The target was a SnoaL-like domain-containing protein from Mycobacteriales, and the chain modelled may be only one domain of it. Proteins of this family typically share a compact fold of helices packed against a curved sheet.

Target sequence: MDTAQDQAAATDVVAAFRTATTTADFDTLMDLLTEDAALTSPLSGRMVFRGKDDLRVLLTAAYGGLSGLRWTDEIGDGNRRVLLAEASVGPFRLTEALVLDLADDGRIRGLSPHLRPWLTLTAVAVRLAPGLFKHPGVLRRAMRGAATP

The binder was a minibinder of 81 residues, folded as three helices.

Starting design: SSRKFDRLIRDFAKAITRAAKRGDDEEMYRVLKKYRKRFKRMLRNEHLSEKQRDYLKFLIVVLEDQIRRKEEARRRRRRRQ

Predicted structure:
């Protein structure tokens, strides 16, 4: 990401990402991703969700299950941004550090969320499971990535 | 069967929720190990739909990774003590 135009586009995409997640606008969110976008699970670094169709299912379940989502800070420039957030899942407070890898056109190619604390991350996984259970192909494909080194 | 599967998932969700609400890491750790064993047993011993199998496999991956993280943290604390 070498030009002022490219960095402005990336900044606009990251701002739109923050708005789309806080307003649950998943149609807009999908437009911000590259076709081959991948998310590495905060639960297992080997579990990877790839492509817009699977990411729509995952991100709808994940962000749709949050309350009080607030993006509190953004660090970095160029092709890698780290967004910090606070949110709740039911009675459980969590924090997120989300690493975004951006393509040359500014769209999001990679998402790597990191959640704290351990206890809440475990509870979140259980709360997300029913939504993902409706889409077992999404889980199966992500698990295939988990088996691959 | 579906009744056994549904009961197992419900019991798991209740146990996870209780440990999380109490803020009890050691209780959660015990719950994760208990249900990892129960999920593996169900995969071996019961007739399950493909959806049910995929769901249990997903949960096992989650449980194994969370157990590993807890065990690593416990080892790290022992070295400092």
């Amino acid at each position: 990401m070498d030009t002022a135009q490219d960095q402005a586009a990336a900044t606009d995409v990251v701002a739109a990402f923050r708005t789309a997640t806080t307003t649950a606008d998943f149609d807009t969110l999908m437009d911000l991703l590259t076709e081959d976008a991948a998310l590495t699970s905060p639960l297992s670094g080997r579990m990877v969700f790839r492509g817009k169709d699977d990411l729509r299912v995952l991100l709808t379940a994940a962000y749709g299950g949050l309350s009080g989502l607030r993006w509190t800070d953004e660090i970095g420039d160029g092709n890698r941004r780290v967004l910090l957030a606070e949110a709740s899942v039911g009675p459980f407070r969590l924090t997120e550090a989300l690493v975004l890898d951006l393509a040359d056109d500014g769209r999001i190619r990679g998402l790597s969320p990191h959640l704290r604390p351990w206890l809440t991350l475990t509870a979140v996984a259980v709360r997300l499971a029913p939504g993902l259970f409706k889409h077992p192909g999404v889980l199966r494909r992500a698990m295939r990535g988990a088996a691959t080194p | 069967s579906s009744r056994k599967f549904d009961r197992l998932i419900r019991d798991f969700a209740k146990a996870i929720t209780r440990a999380a609400k109490r803020g009890d890491d050691e209780e959660m750790y015990r719950v994760l190990k208990k249900y990892r064993k129960r999920f593996k047993r169900m995969l071996r011993n019961e007739h399950l739909s493909e959806k049910q199998r995929d769901y249990l496999k997903f949960l096992i991956v989650v449980l194994e990774d969370q157990i590993r993280r807890k065990e690593e943290a416990r080892r790290r604390r022992r070295r400092r003590q």

The site on the target was largely nonpolar. Its helices supplied W118, L119, L121, T122, A123, A125, V126, A129, P130, L132, F133, P136, L139 and M143, along with two positive charges, R127 and R140. F92 came from a strand, and P42, L43, S44, M47 and P91 came from loops. Structures and outcomes alike were computed, not measured: each outcome reflects how favorably a structure prediction model judged the interface of that variant, and whether any of these designs binds in reality is unknown.

In the starting design, helix 1 of the binder ran along V126, F133 and F92, helix 2 covered W118, L119 and T122, and helix 3 made the most contacts, from F133 and P136 at its beginning to L43, S44 and W118 further along. Each variant below was built on the working design, meaning the best one found up to that point.

The first variant carried one change, V to K at position 62, and was predicted to be strongly harmful. V62, on helix 3 of the binder, had rested against the target's L43. With lysine there, the model no longer placed the binder with confidence. A likely reason is that a charged side chain sat poorly where a small nonpolar one had met leucine.

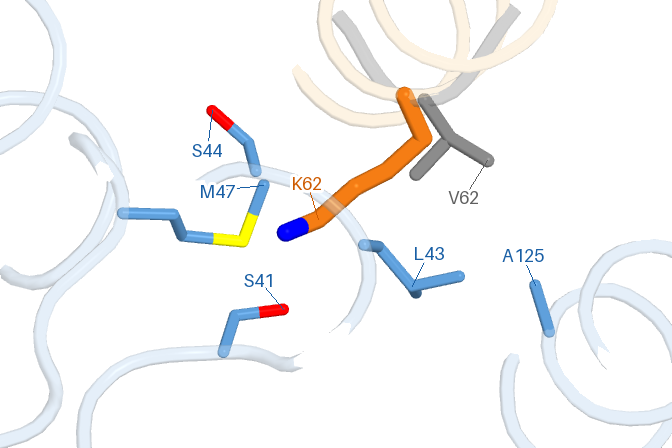
V62K laid onto the earlier design's pose, with the old side chain in gray, the new one in orange and the target's S41, L43, S44, M47 and A125 in blue. Only one of the repeated predictions is pictured each time, with dashes for its possible hydrogen bonds; the discussion ignores those that don't recur across predictions.

The next variant, F to L at position 12, was a better predicted binder than the starting design, and the change was carried forward. F12, on helix 1, had touched the target's V126, whereas L12 held no lasting contact of its own. Elsewhere, the binder's I16 reached T122, and the side chain of Y55 gained a hydrogen bond to the backbone of A129. The smaller leucine may have let the helices settle closer, though the contacts do not prove it.

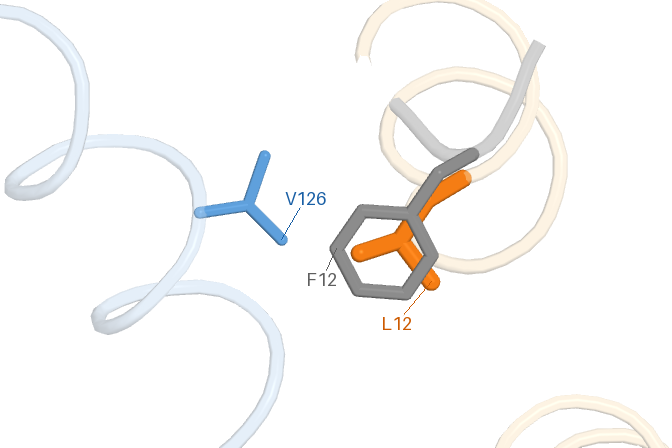
F12L beside the target's V126.

Three changes were then made together: A to L at position 20, Y to F at position 55 and K to Y at position 70. The combination was predicted to impair binding severely, and the working design stood. Before the changes, A20 had met the target's F92, K70 had lain against W118, and Y55 had touched A129 and F133 while bonding to the backbone of A129. No reliable pose remained afterward. Phenylalanine cannot make tyrosine's hydroxyl hydrogen bond, which may have contributed, but the three effects cannot be separated.

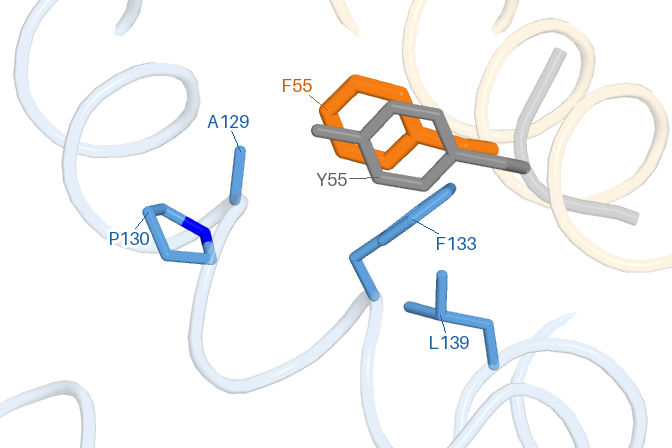
Y55F with the target's A129, P130, F133 and L139.

Another triple variant combined A to E at position 20, F to L at position 58 and V to G at position 61. It was expected to be a far weaker binder and was not kept. In the working design, F58 filled a nonpolar patch formed by the target's M47, L132, L139 and M143, V61 also touched M47, and A20 met F92. The model lost its confident placement. Two of the changes removed nonpolar bulk and the third added a charge, any of which might have hurt.

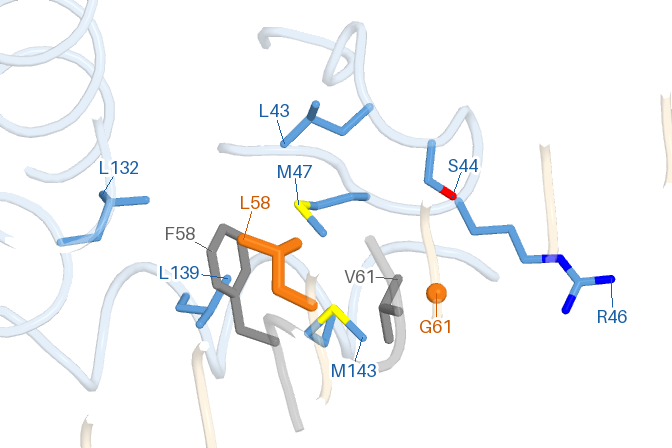
F58L and V61G with the target's L43, S44, R46, M47, L132, L139 and M143.

K to P at position 51, tested alone, was predicted to be strongly harmful to the working design. K51 lay near the start of helix 3, against the target's F133 and P136, and the proline variant had no dependable pose. Proline can disturb a helix, which is a possible cause, but the earlier contacts do not settle the matter.

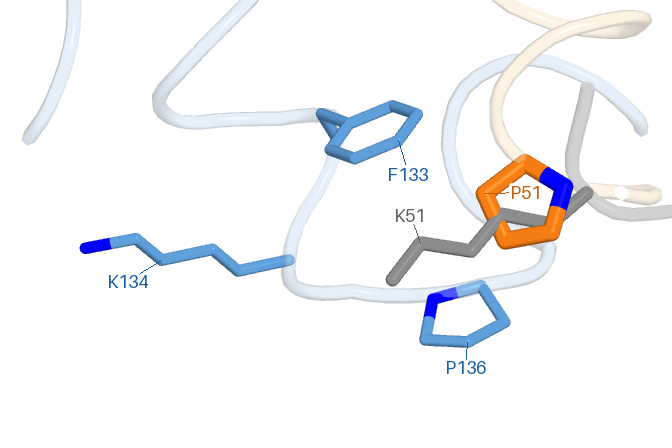
K51P with the target's F133, K134 and P136.

With K to R at position 21, predicted binding was essentially unchanged, so the change was harmless but not adopted. On helix 1, K21 had lain against the target's F92, and R21 did the same. Both side chains are long and positively charged, which probably explains why the swap mattered so little.

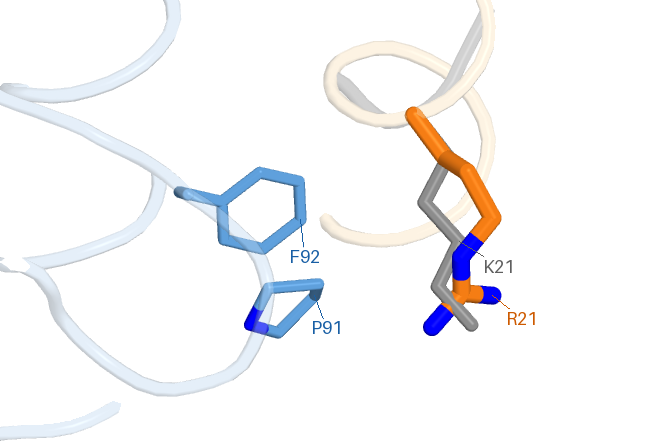
K21R beside the target's P91 and F92.

A further variant joined T to D at position 17, K to M at position 21 and K to P at position 51. It was a much poorer predicted binder than the working design. T17 had only grazed the target's F92, K21 had lain more firmly on it, and K51 had covered F133 and P136. All of these placements became uncertain. Since K51P had been harmful on its own, it may account for much of the loss, leaving the other two changes unjudged.

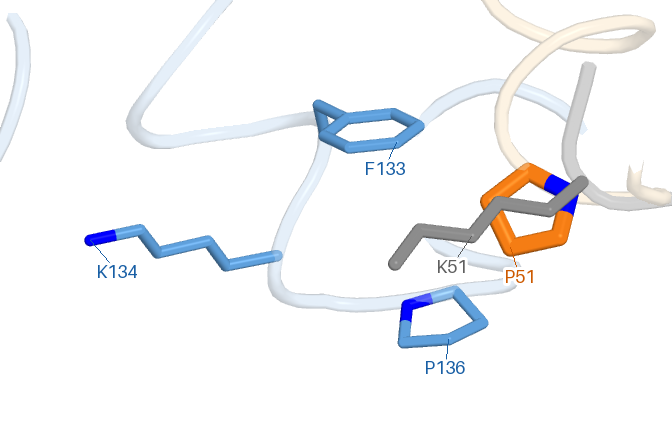
K51P, from the triple variant, with the target's F133, K134 and P136.

A to S at position 20, D to V at position 65 and R to Y at position 69 were introduced together, and the result was expected to be a far weaker binder. In the working design, D65 had touched the target's L43 and S44, while R69 had bonded through its side chain to the backbone of P42 and lain against W118. A20 had met F92. No confident arrangement survived. Removing two charged side chains from helix 3 may have cost polar contacts, but the blame cannot be divided.

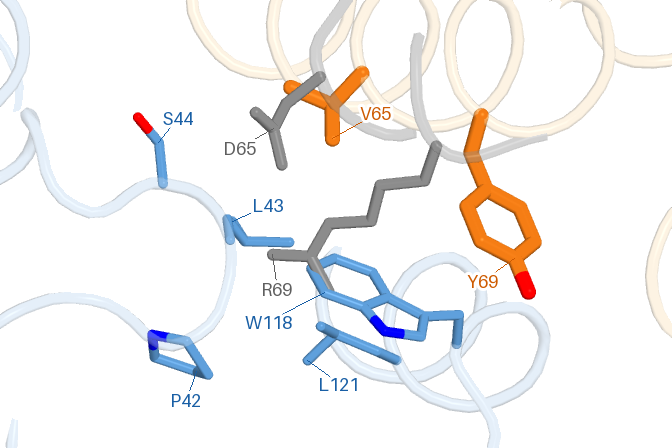
R69Y and D65V with the target's P42, L43, S44, W118 and L121.

At position 70, K to H was predicted to impair binding severely. K70, late in helix 3, had rested on the target's W118, and the histidine variant was not placed reliably. Histidine is shorter and usually uncharged, so it may have been a poor replacement for lysine's long, positive chain beside the tryptophan.

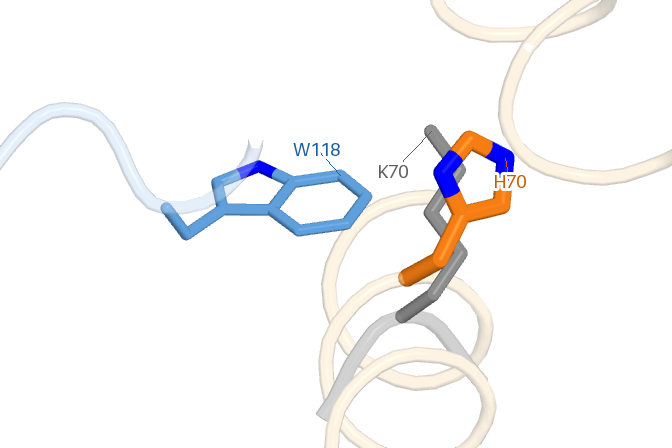
K70H beside the target's W118.

The variant with T to R at position 17 scarcely differed from the working design in predicted binding, and the design was left as it was. Arginine, like threonine, only brushed the target's F92. Small shifts appeared elsewhere, with the binder's F58 gaining A129 and I16 losing T122. The added charge probably mattered little because the side chain was hardly engaged.

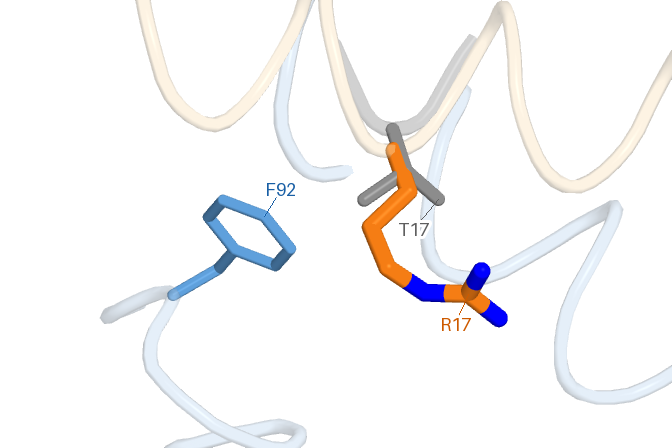
T17R beside the target's F92.

Y to V at position 55 was predicted to be strongly harmful, and the tyrosine stayed. Y55 had combined contact with the target's A129 and F133 with a side-chain hydrogen bond to the backbone of A129. Valine offers neither an aromatic ring nor a hydroxyl, and the model lost confidence in the pose. That double loss is a reasonable explanation.

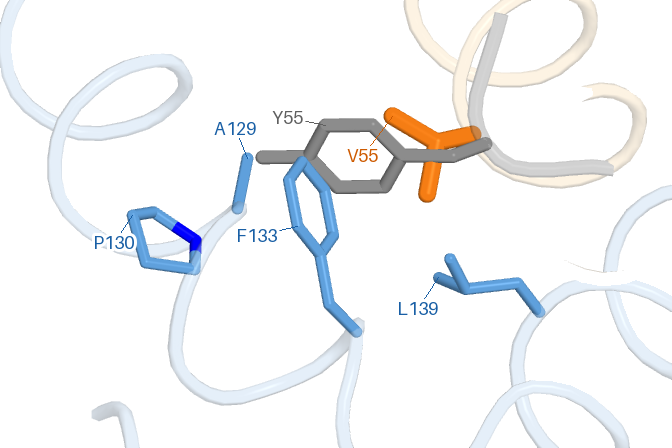
Y55V with the target's A129, P130, F133 and L139.

When R was changed to Q at position 69, the variant was expected to be a stronger binder, and glutamine entered the working design. R69 had bonded to the backbone of the target's P42 and lain on W118, whereas Q69 bonded to the backbone of L43. The binder's D65 also gained a hydrogen bond to S44, although I16 lost T122 and D25 lost L119. Glutamine may have suited the spot by staying polar without carrying a charge.

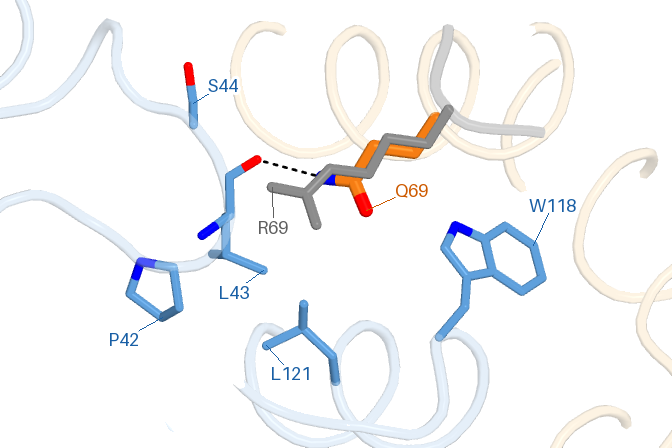
R69Q with the target's P42, L43, S44, W118 and L121.

K to E at position 51 was a much poorer predicted binder than the working design. The lysine had covered the target's F133 and P136, and with glutamate the pose became unreliable. The change shortened the side chain and reversed its charge, either of which could have been costly, but the known contacts do not say which.

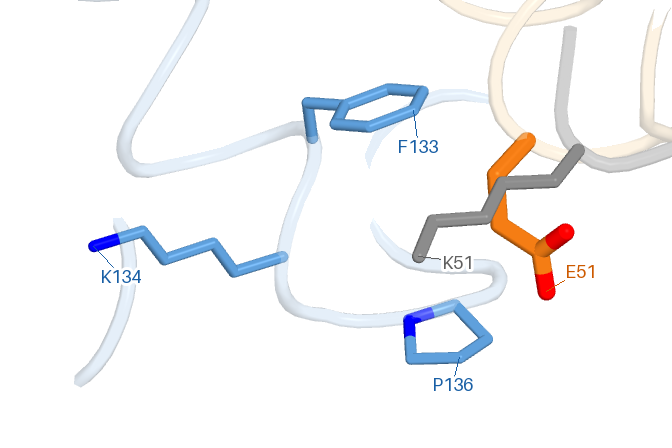
K51E with the target's F133, K134 and P136.

D to T at position 54 was predicted to improve binding greatly, and it was carried forward. D54, on helix 3, had formed a salt bridge with the target's R140 and touched P136. T54 gave up the salt bridge, kept P136 and gained L139, while the binder's Q69 came to rest on W118. Removing a charge from beside nonpolar residues may have been worth more than the ion pair.

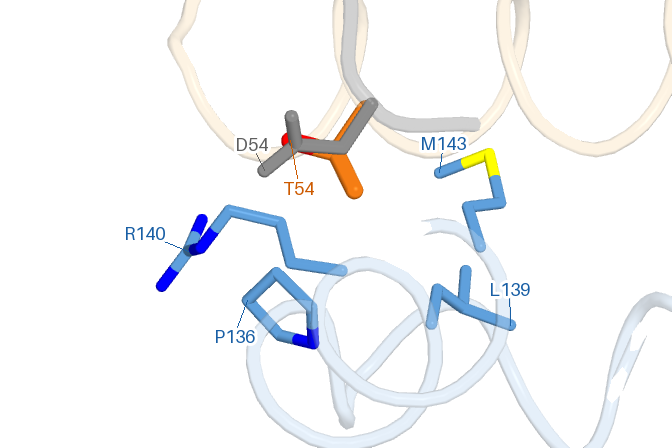
D54T with the target's P136, L139, R140 and M143.

Q to F at position 66 was predicted to be strongly harmful, even though the pose still showed extensive contact. Q66 had touched the target's L43, W118 and T122, with a side-chain hydrogen bond to T122. F66 kept those neighbors and added L121 and A125, and the binder's backbone bond to W118 persisted. The bond to T122 disappeared, as did Q69's bond to the backbone of L43. Extra nonpolar contact evidently did not compensate, perhaps because this position favored a polar side chain.

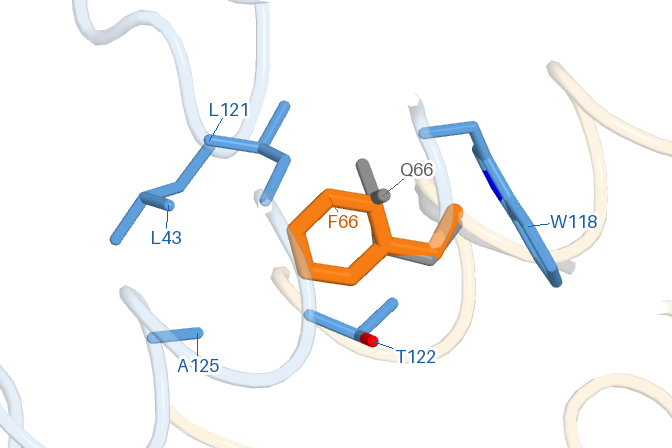
Q66F with the target's L43, W118, L121, T122 and A125.

I to V at position 16, K to P at position 51 and Q to R at position 66 were combined next. Together they made a better predicted binder, and all three joined the working design. V16 kept the target's A123 and V126, and P51 kept F133 and P136. R66 held L43, T122 and the backbone bond to W118, but lost the side-chain bond to T122. The binder's T17 gained F92 and a hydrogen bond to R127, and M28 gained A123, while D65 lost its polar links to S44 and R46, and Q69 its bond to L43. Which change helped is unknown. Proline had failed in an earlier background, so its acceptance here probably depended on the surrounding sequence.

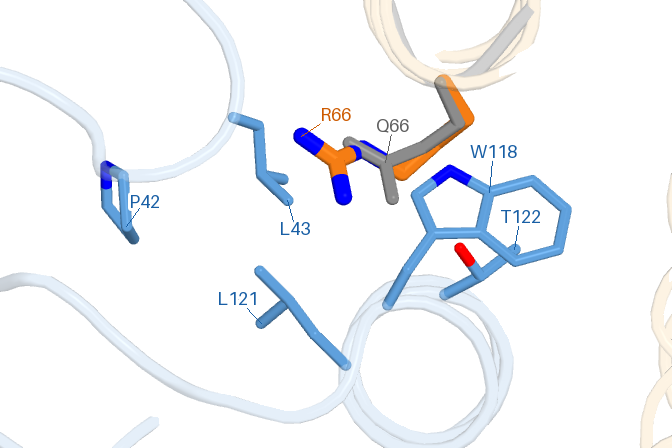
Q66R with the target's P42, L43, W118, L121 and T122.

V to A at position 16, T to D at position 17 and F to M at position 58 formed another triple variant, which was predicted to be harmful, though its pose held. A16 kept the target's V126 but lost A123. D17 exchanged a hydrogen bond with R127 for a salt bridge and lost F92. M58 kept M47, L139 and M143 but lost L132. Reduced nonpolar contact may have outweighed the new ion pair, but no single change can be blamed, and the working design was retained.

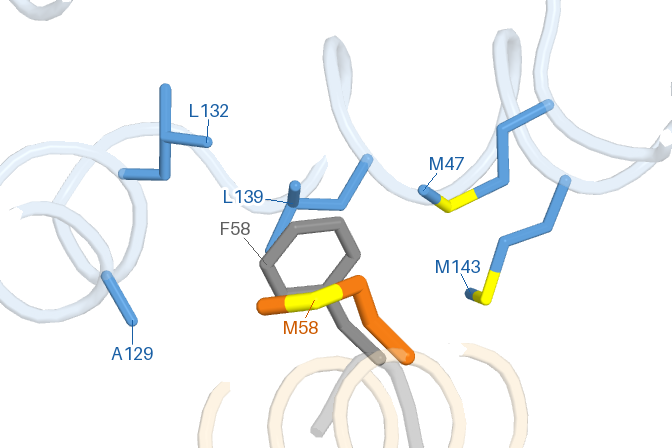
F58M with the target's M47, A129, L132, L139 and M143.

The best design overall was therefore the one carrying F12L, I16V, K51P, D54T, Q66R and R69Q, which was predicted to bind far better than the starting design.

Final design: SSRKFDRLIRDLAKAVTRAAKRGDDEEMYRVLKKYRKRFKRMLRNEHLSEPQRTYLKFLIVVLEDRIRQKEEARRRRRRRQ

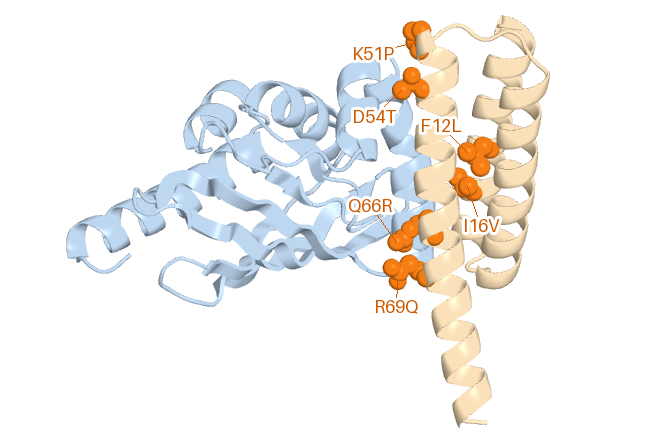
The whole final complex, with the target in pale blue, the binder in pale orange and the side chains that differ from the start as orange spheres.

Taken together, the predictions favored a binder whose third helix carried most of the interface. Position 62 needed a small nonpolar side chain against the target's L43, and lysine was to be avoided there. Position 55 called for tyrosine, which paired an aromatic surface with a hydrogen bond to the backbone of A129; valine failed alone, while phenylalanine was tried only in company. Phenylalanine at position 58 filled the patch around M47, L132, L139 and M143, and its replacements by leucine and methionine appeared only in losing combinations.

Polar side chains suited the part of helix 3 facing L43 and W118. Glutamine was preferred to arginine at position 69, and position 66 accepted glutamine or arginine but not phenylalanine. Lysine at position 70 was better kept than exchanged for histidine. At position 54, uncharged threonine beside P136 and L139 was favored over aspartate, despite the lost salt bridge with R140. Position 51 resisted a simple rule: glutamate was harmful, and proline was harmful at first but accepted later alongside other changes.

On helix 1, leucine was favored over phenylalanine at position 12, and isoleucine or valine served at position 16 against A123 and V126. Lysine and arginine were interchangeable at position 21 beside F92, as were threonine and arginine at position 17 when tested in an earlier background. Aspartate at position 17 and every replacement of A20 occurred only in losing combinations, so caution is warranted there, not a firm rule. Overall, the predictions favored nonpolar side chains against the target's nonpolar patches, polar ones near L43 and W118, and close attention to background when changes are combined.